A patch of greasy side chains beside an exposed strand poses two chemical problems: a binder has to cover the nonpolar surface without crowding it, and supply partners for the polar backbone groups it buries. Such a site, on a STAS/SEC14 domain-containing protein from Hymenobacter, was the target of a nanobody. All structures here were predicted, and the verdicts on binding were computed from them rather than measured.

The target sequence: MLPFPTTVTEAYLTQYRPDLHILILRWLRPQTMPEIQASYAQLLVLSQEYGCARWLLDGRREGPLDLAVTHWLSDFFFPEAVRALAPQRVYMAALSSPARLQQFHSDATVAPAVTRALAPEQPYHTAVFLTEAEALIWLDAQPR

The starting nanobody: EVQLVESGGGLVQAGGSLRLSCVASGIDIDLTLMAWYRQPPGNERDWVATIFLGLIVYADSVKGRFTVSRDNAKNTLYLQMNSLEPEDTATYYCWDNPSNIWGQGTLVTVSS

In silico complex, binder last:
Amino acid sequence: MLPFPTTVTEAYLTQYRPDLHILILRWLRPQTMPEIQASYAQLLVLSQEYGCARWLLDGRREGPLDLAVTHWLSDFFFPEAVRALAPQRVYMAALSSPARLQQFHSDATVAPAVTRALAPEQPYHTAVFLTEAEALIWLDAQPR
Amino acid sequence: EVQLVESGGGLVQAGGSLRLSCVASGIDIDLTLMAWYRQPPGNERDWVATIFLGLIVYADSVKGRFTVSRDNAKNTLYLQMNSLEPEDTATYYCWDNPSNIWGQGTLVTVSS
């Protein structure tokens, strides 16, 4: 397995786990839209470098679900990542918080956008978890 | 292997009720994000409702008329449909998010 960089900023961490063949993106605090975009851009760079389309997205410390962020991810960034990483299928384990789940339940403006982003018709597959252990087990079962 | 089997569909008059069942094997429905979708004849599949960890979200078109519940002992997800309208006519599917598996669907026809 090749060594990989671990990037730690005040806002986020990226790490390639060669033992698991996954990329990890952890948000360390609530993020602005430019910070979110930067973290995902870095993730894609590493995905291309390591040939890895299996992502742990740790959003447990992210701020509230945001409509503009959700649309940008589902309409622009994730489709671009799918194109850039083809023919690999992109698998994302989204590690969420109870607060974000409650918002999904209670916020009628966000719920349809999140539902579309998770939809089975997407060219990528996002699965949602509250624990890292479950997320990692799921990623291990996905194609490398 | 994950399998989902829907049942309970049929012909019902407008204003009537039906309860759909989705029996799961190979997963624990209490631990996964699951959803009901429906596909009206000649149309694309529409989202109906999502359940995860006891939190349930409904599409606006069914809110107040449809209720999702589950029986963990039977590993079964339910969709109780009340005040049915002809526009509710569709094949109904349950879906498991982590496995990305669908059932074969159960047809509901609501006559006017």

Residues are numbered sequentially along each chain, not by an antibody scheme. At the start, the binder's CDR2 lay against target Leu101, Phe104 and His105 in a helix, its CDR3 followed the target strand from His125 to Val128, and its framework residues Tyr37 and Trp102 met target Pro120. Every edit below was made in the binder.

The first candidate combined p.Val57Met in CDR2 with p.Asn100Arg in CDR3. Val57 had touched target Phe104 and His105, and Asn100 target His125. With these edits, predicted affinity fell sharply. No reliable complex emerged; either longer side chain may have been hard to accommodate.

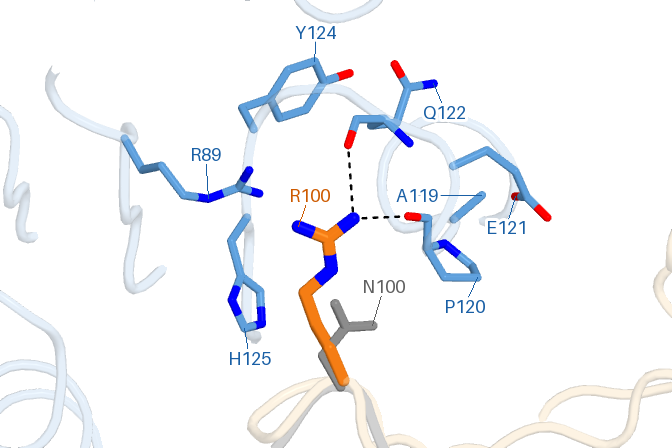
The p.Asn100Arg edit near target Pro120 and His125, with the old side chain gray, the new one orange and target residues blue. Here and below, any dashes link polar atoms that lie close in one sampled model; some don't hold up in repeat predictions, and the text doesn't count them.

Next came p.Val57Ile, again opposite target Phe104 and His105, with p.Pro98Phe in CDR3, where the proline's backbone had hydrogen-bonded to target Trp138. Should the binder carry both, its affinity was predicted to drop far. Ile57 kept valine's contacts and Phe98 added packing against target Phe129 and Trp138, but binder Leu33 lost target Val128. The extra bulk may have shifted the fit.

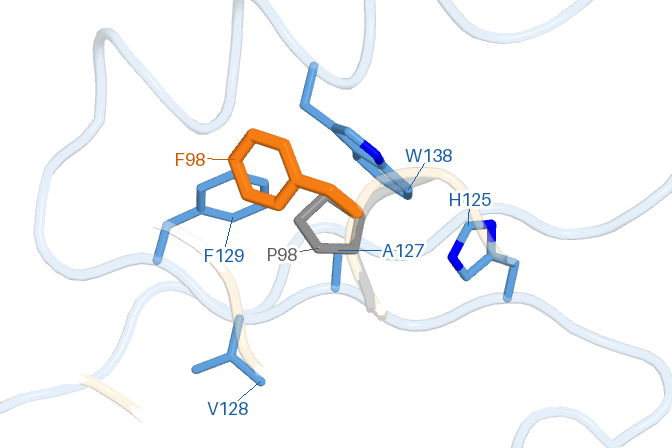
The p.Pro98Phe edit with target Phe129 and Trp138.

Another candidate joined p.Val57His, facing the same helix, to p.Trp95Ile and p.Asn97Tyr in CDR3. Trp95 had rested on target Pro120, while Asn97 had touched target Ala127 and hydrogen-bonded to His125 and the backbone of Thr126 and Val128. Against the best design so far, this variant lost heavily on predicted affinity. Its placement was uncertain, plausibly because tyrosine cannot reproduce an amide's hydrogen bonds, though all three edits were suspects.

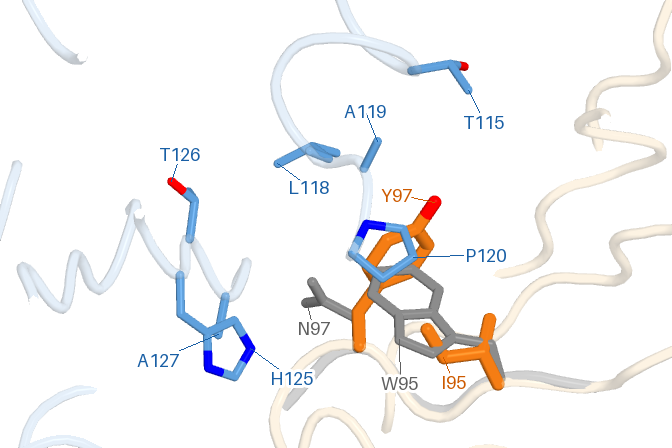
The p.Asn97Tyr and p.Trp95Ile edits, laid onto the earlier design's pose, near target Pro120 and Thr126.

The edits p.Phe52Tyr and p.Leu53Ile in CDR2 accompanied p.Trp95Leu. Phe52 had contacted target Leu101 and Val128, Leu53 target Leu101 and Leu130, and Trp95 target Pro120. Adding these was expected to make binding much weaker. The model settled on no dependable arrangement. Leucine lacks the broad ring that tryptophan can lay against a proline, which was one possible cause.

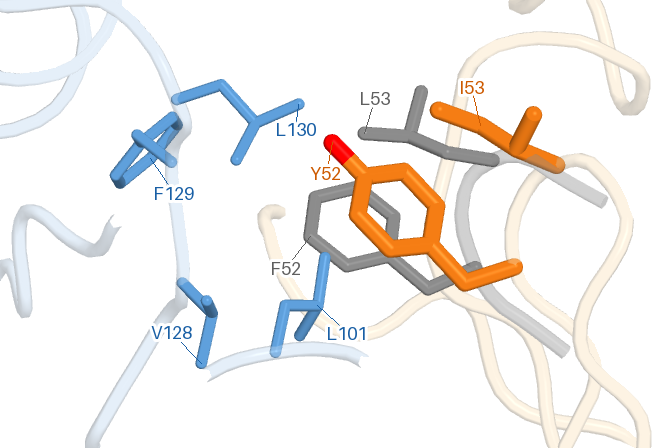
The p.Phe52Tyr and p.Leu53Ile edits with target Leu101, Val128 and Leu130.

Then p.Thr50Ser and p.Leu55Trp in CDR2 were tried with p.Ser99Asn in CDR3. Thr50 had met target Phe104, Leu55 target Leu101 and His105, and Ser99 had only grazed target His125. The set was expected to weaken the complex greatly. Without a trustworthy structure, the loss of threonine's methyl group could not be separated from the other edits.

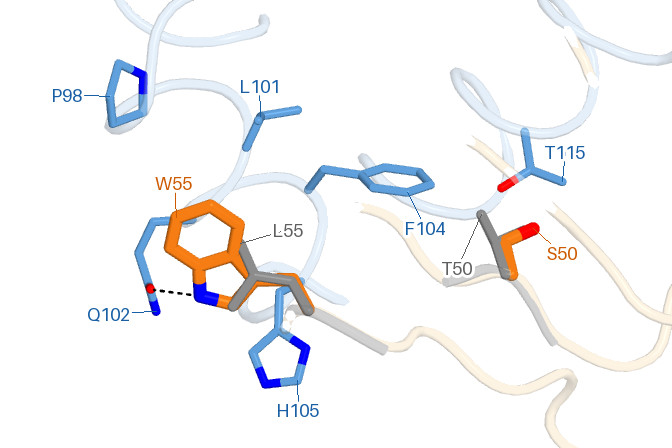
The p.Leu55Trp and p.Thr50Ser edits with target Leu101, Phe104 and His105.

The following candidate paired p.Leu31Thr, at a CDR1 position without steady target contact, with p.Val57Ala, opposite target Phe104 and His105. Introducing them raised predicted affinity, and both were carried forward. Ala57 touched only Phe104, and Thr31 stayed out of contact. A smaller residue at 57 may have let CDR2 sit more comfortably on the helix, although neither edit was tested alone.

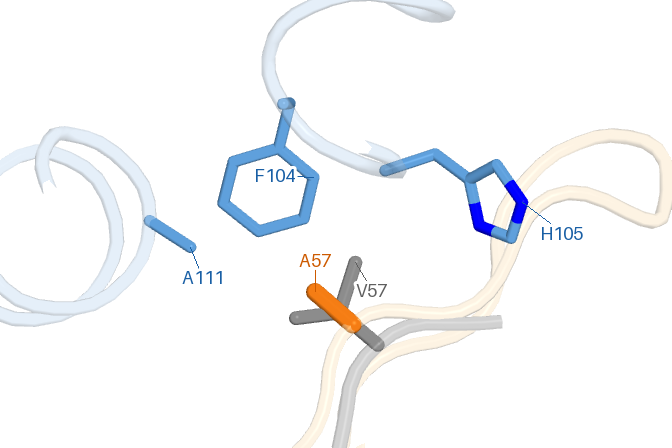
The p.Val57Ala edit with target Phe104, His105 and Ala111.

On that background came p.Leu33Ile in CDR1, p.Phe52Met and p.Trp95Glu. Leu33 and Phe52 had shared target Val128, Phe52 also met target Leu101, and Trp95 covered target Pro120. Through these edits, modelled affinity fell steeply, and no convincing complex formed. Placing a carboxylate against a nonpolar proline ring was a plausible liability.

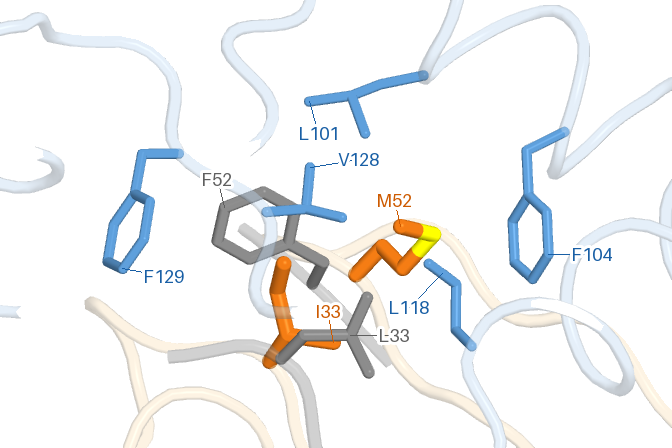
The p.Phe52Met and p.Leu33Ile edits with target Leu101 and Val128.

The edit p.Leu55Ile was tested alone, where leucine now touched target Leu101, Gln102 and His105. Should the binder carry it, affinity was predicted to fall. Ile55 kept Leu101 and His105 but missed Gln102. Since the two residues are isomers, shape was the likely cause: isoleucine branches nearer the backbone and presents a different surface to the helix.

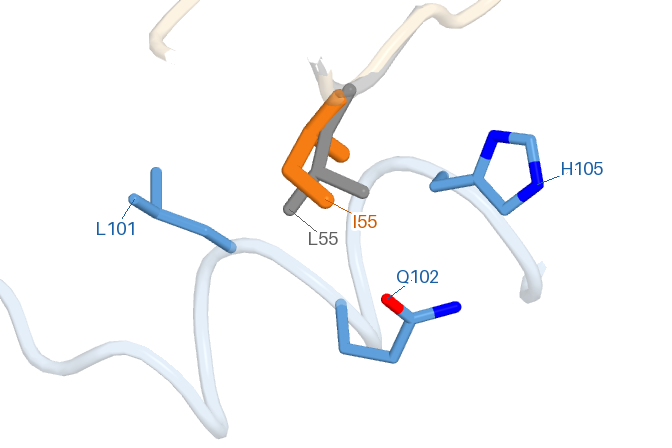
The p.Leu55Ile edit with target Leu101, Gln102 and His105.

A further candidate carried p.Leu33Phe, p.Asn97Arg and p.Pro98Val, replacing residues that had respectively touched target Val128, bonded along the target strand and bonded to target Trp138. Against the best design so far, it lost badly on computed affinity. No credible binding geometry appeared. Arginine has hydrogen-bond donors, but was perhaps too long to place them where asparagine had.

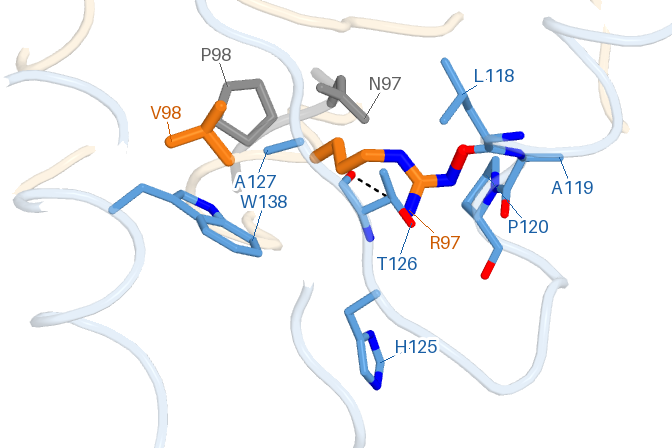
The p.Asn97Arg and p.Pro98Val edits with target His125, Thr126 and Trp138.

Next, p.Leu33Tyr and p.Pro98Ile altered the partners of target Val128 and Trp138. Adding the pair was predicted to make binding far weaker. Tyr33 met target Phe104 and Leu118 instead of Val128, while Ile98 kept the backbone bond and reached target Phe129. These new contacts apparently could not make up for losing leucine's fit, proline's rigidity, or both.

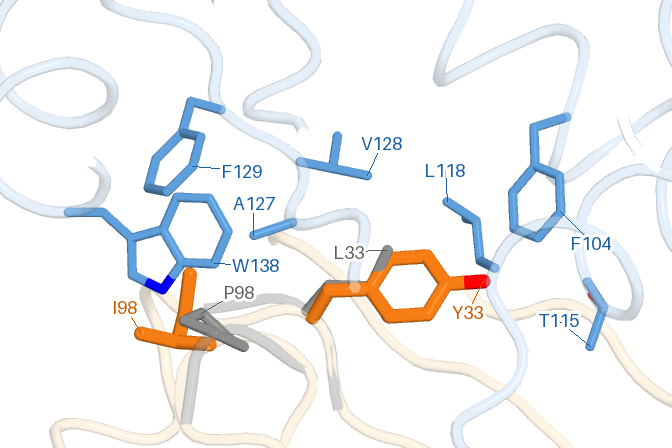
The p.Pro98Ile and p.Leu33Tyr edits with target Phe104, Leu118, Val128 and Phe129.

The single edit p.Ile56Ser changed a CDR2 residue whose backbone had hydrogen-bonded to target His105. It was expected to strengthen the complex, and was kept. Ser56 made the same bond, so the contacts did not explain the gain. Possibly a small polar side chain suited the loop better than a hydrophobic one with nothing on the target to cover.

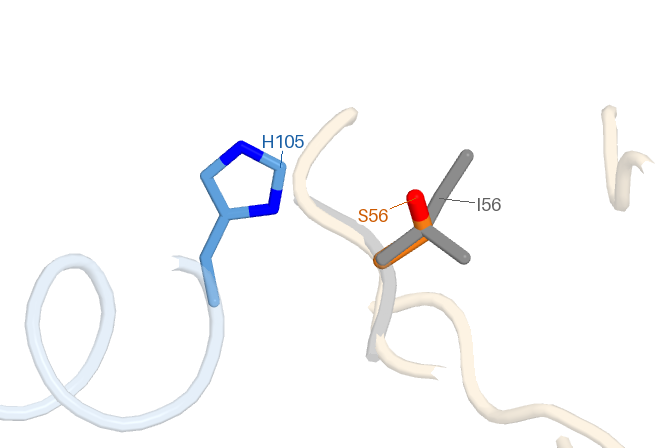
The p.Ile56Ser edit beside target His105.

Then p.Leu53Lys and p.Ala57Leu replaced residues lying against target Leu130 and Phe104, respectively. Introducing them lowered predicted affinity severely. Yet contacts grew: Lys53 added target Leu101, Leu57 added target Ala111, and binder Leu55 regained target Gln102. A charge between leucines, or renewed crowding at 57, probably outweighed that extra touching.

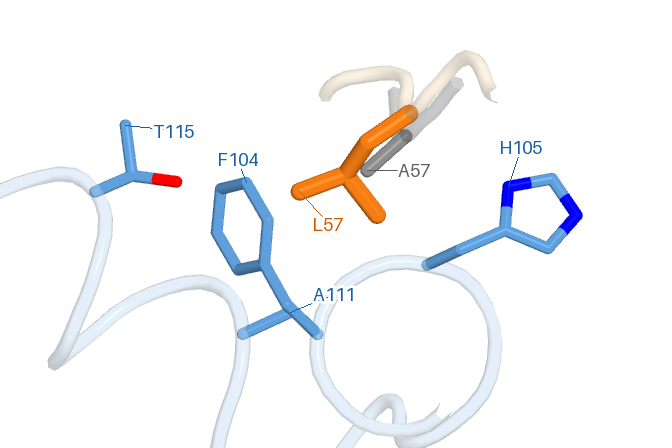
The p.Ala57Leu edit with target Phe104 and Ala111.

Another candidate brought together p.Leu53Trp, p.Leu55Ile and p.Pro98Ile. Leu53 had touched target Leu130, Leu55 target Leu101 and His105, and Pro98 target Trp138. With these edits, computed affinity fell. The old contacts survived, and Ile98 added packing on target Phe129 and Trp138. Isoleucine at 55 had already been unfavorable alone and may have contributed again.

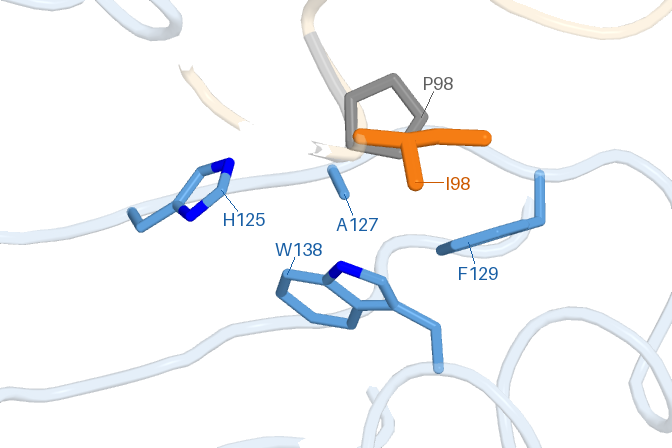
The p.Pro98Ile edit with target Phe129 and Trp138.

The edits p.Asp30Ser, p.Phe52Ile and p.Leu55Tyr came next. Asp30 in CDR1 had no steady partner, Phe52 had met target Leu101 and Val128, and Leu55 target Leu101 and His105. Should the binder carry all three, its affinity was predicted to rise, so they were carried forward. Ser30 remained out of contact and Ile52 kept only Leu101, while Tyr55 spanned Leu101, Gln102 and His105, and binder Pro98 gained target Phe129. Tyrosine's ring and hydroxyl plausibly suited this partly polar helix face, but the credit belonged to the set.

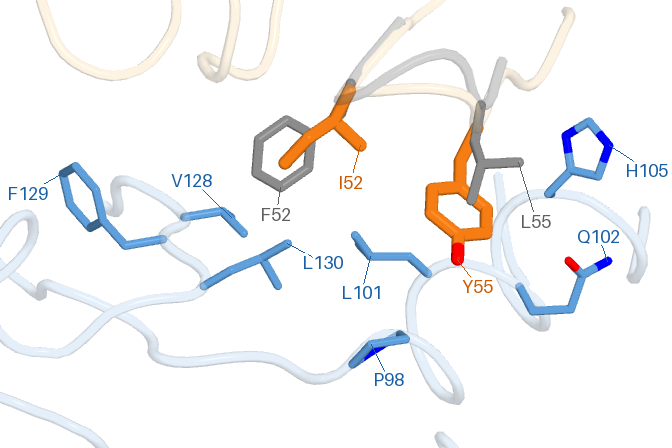
The p.Leu55Tyr and p.Phe52Ile edits with target Leu101, Gln102, His105 and Val128.

The edit p.Ser99Ala removed a hydroxyl from a residue that had merely brushed target His125. Against the best design so far, the variant roughly tied on predicted affinity and was not adopted. Ala99 was equally peripheral, suggesting that the hydroxyl contributed little.

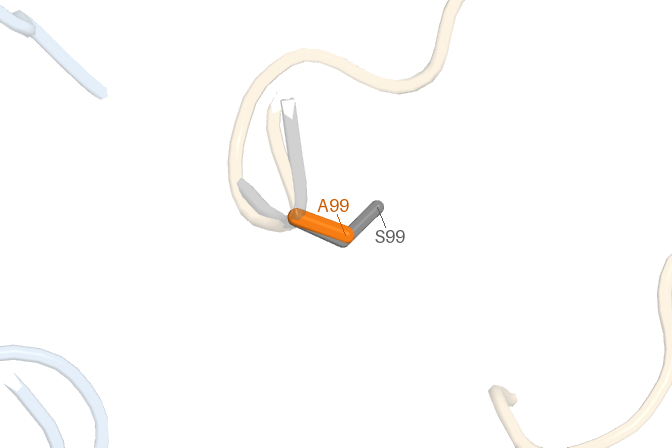
The p.Ser99Ala edit, with no target residue close enough to be drawn.

Then came p.Leu53Phe, p.Ser56Ala and p.Asn97Asp, at residues that had touched target Leu130, bonded to target His105 and bonded along the target strand. Adding them was expected to make binding weaker. Phe53 and Ala56 kept their contacts. Asp97 bonded to target His125 but no longer to the backbone of Thr126 or Val128, probably because a carboxylate cannot donate hydrogen bonds as an amide does. Elsewhere the packing shifted, with binder Leu33 and Pro98 losing target Val128 and Phe129.

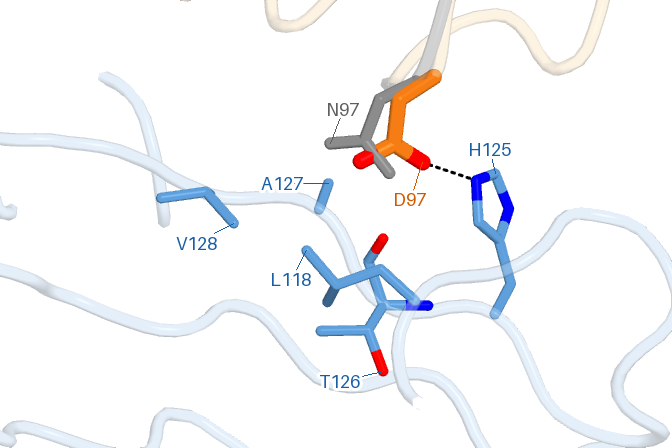
The p.Asn97Asp edit with target His125, Thr126 and Val128.

A candidate with p.Leu53Tyr, p.Tyr55Glu and p.Asn97Ser changed the residues facing target Leu130, the target helix and the target strand, respectively. The combination was expected to weaken the complex substantially. Tyr53 added packing on target Leu101 and hydrogen bonds to target Glu134 and the Leu130 backbone, and Glu55 kept tyrosine's partners. However, Ser97 lost target Ala127 and the Val128 bond, and binder Leu33 and Pro98 again lost packing. Serine seemed too short to bridge the strand, and a charge beside Leu101 may have added to the cost.

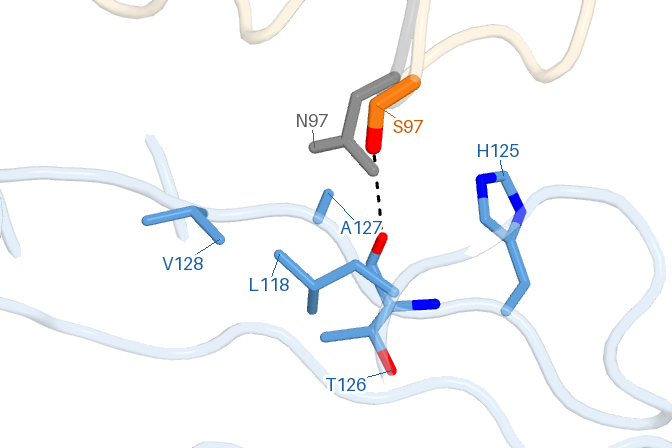
The p.Asn97Ser edit with target Thr126, Ala127 and Val128.

The edits p.Tyr55Leu, p.Asn97Tyr and p.Ser99Leu replaced the ring on the target helix, the amide on the target strand and the serine grazing target His125. Introducing them lowered modelled affinity drastically, leaving no reliable complex. Leucine at 55 had been compatible with binding earlier, so suspicion fell more on the CDR3 edits.

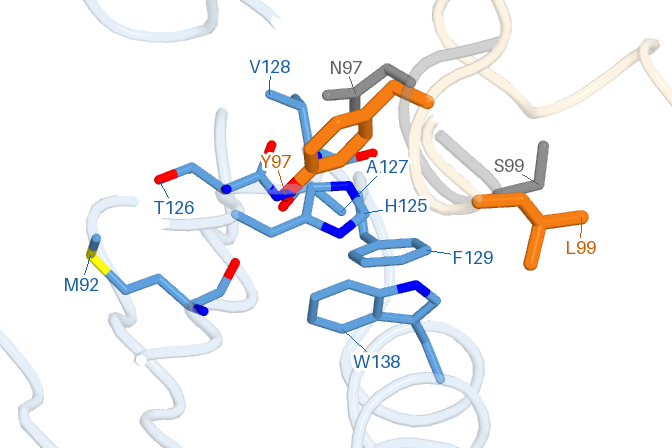
The p.Asn97Tyr and p.Ser99Leu edits, laid onto the earlier design's pose, near target His125 and Trp138.

The best design overall carried p.Asp30Ser, p.Leu31Thr, p.Phe52Ile, p.Leu55Tyr, p.Ile56Ser and p.Val57Ala. It was predicted to bind far better than the starting nanobody, with a confidently modelled interface.

Its sequence: EVQLVESGGGLVQAGGSLRLSCVASGIDISTTLMAWYRQPPGNERDWVATIILGYSAYADSVKGRFTVSRDNAKNTLYLQMNSLEPEDTATYYCWDNPSNIWGQGTLVTVSS

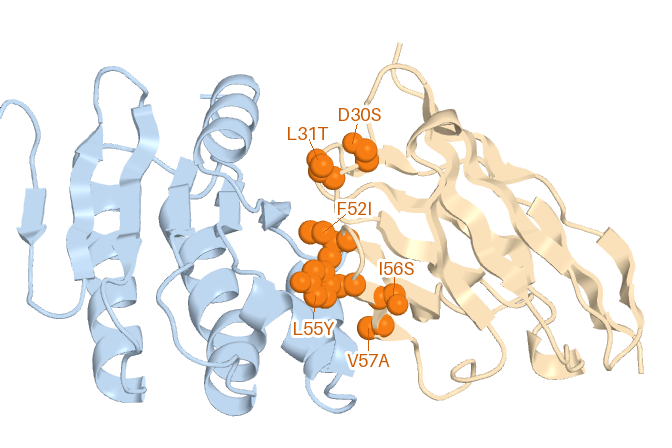
The whole final complex, with the target pale blue, the binder pale orange and side chains that differ from the start as orange spheres.

Against this target, the predictions favored keeping CDR3 and adjusting CDR2. On the strand side, they favored an amide at binder position 97 to bond with the target backbone, proline at 98 beside target Phe129 and Trp138, and tryptophan at 95 over target Pro120. Leucines at binder positions 33 and 53 suited target Val128 and Leu130. Every candidate that replaced one of these five lost predicted affinity, although always with other edits present.

On the helix side, the predictions favored binder Ile52 against target Leu101, Tyr55 across target Leu101, Gln102 and His105, a small polar Ser56 bonding through its backbone, and a compact Ala57 against target Phe104. Of these, only the serine's benefit was shown in isolation. They disfavored isoleucine at 55 and, less certainly, bulk at 57, charges against nonpolar patches, and trading the strand's hydrogen bonds for contacts elsewhere.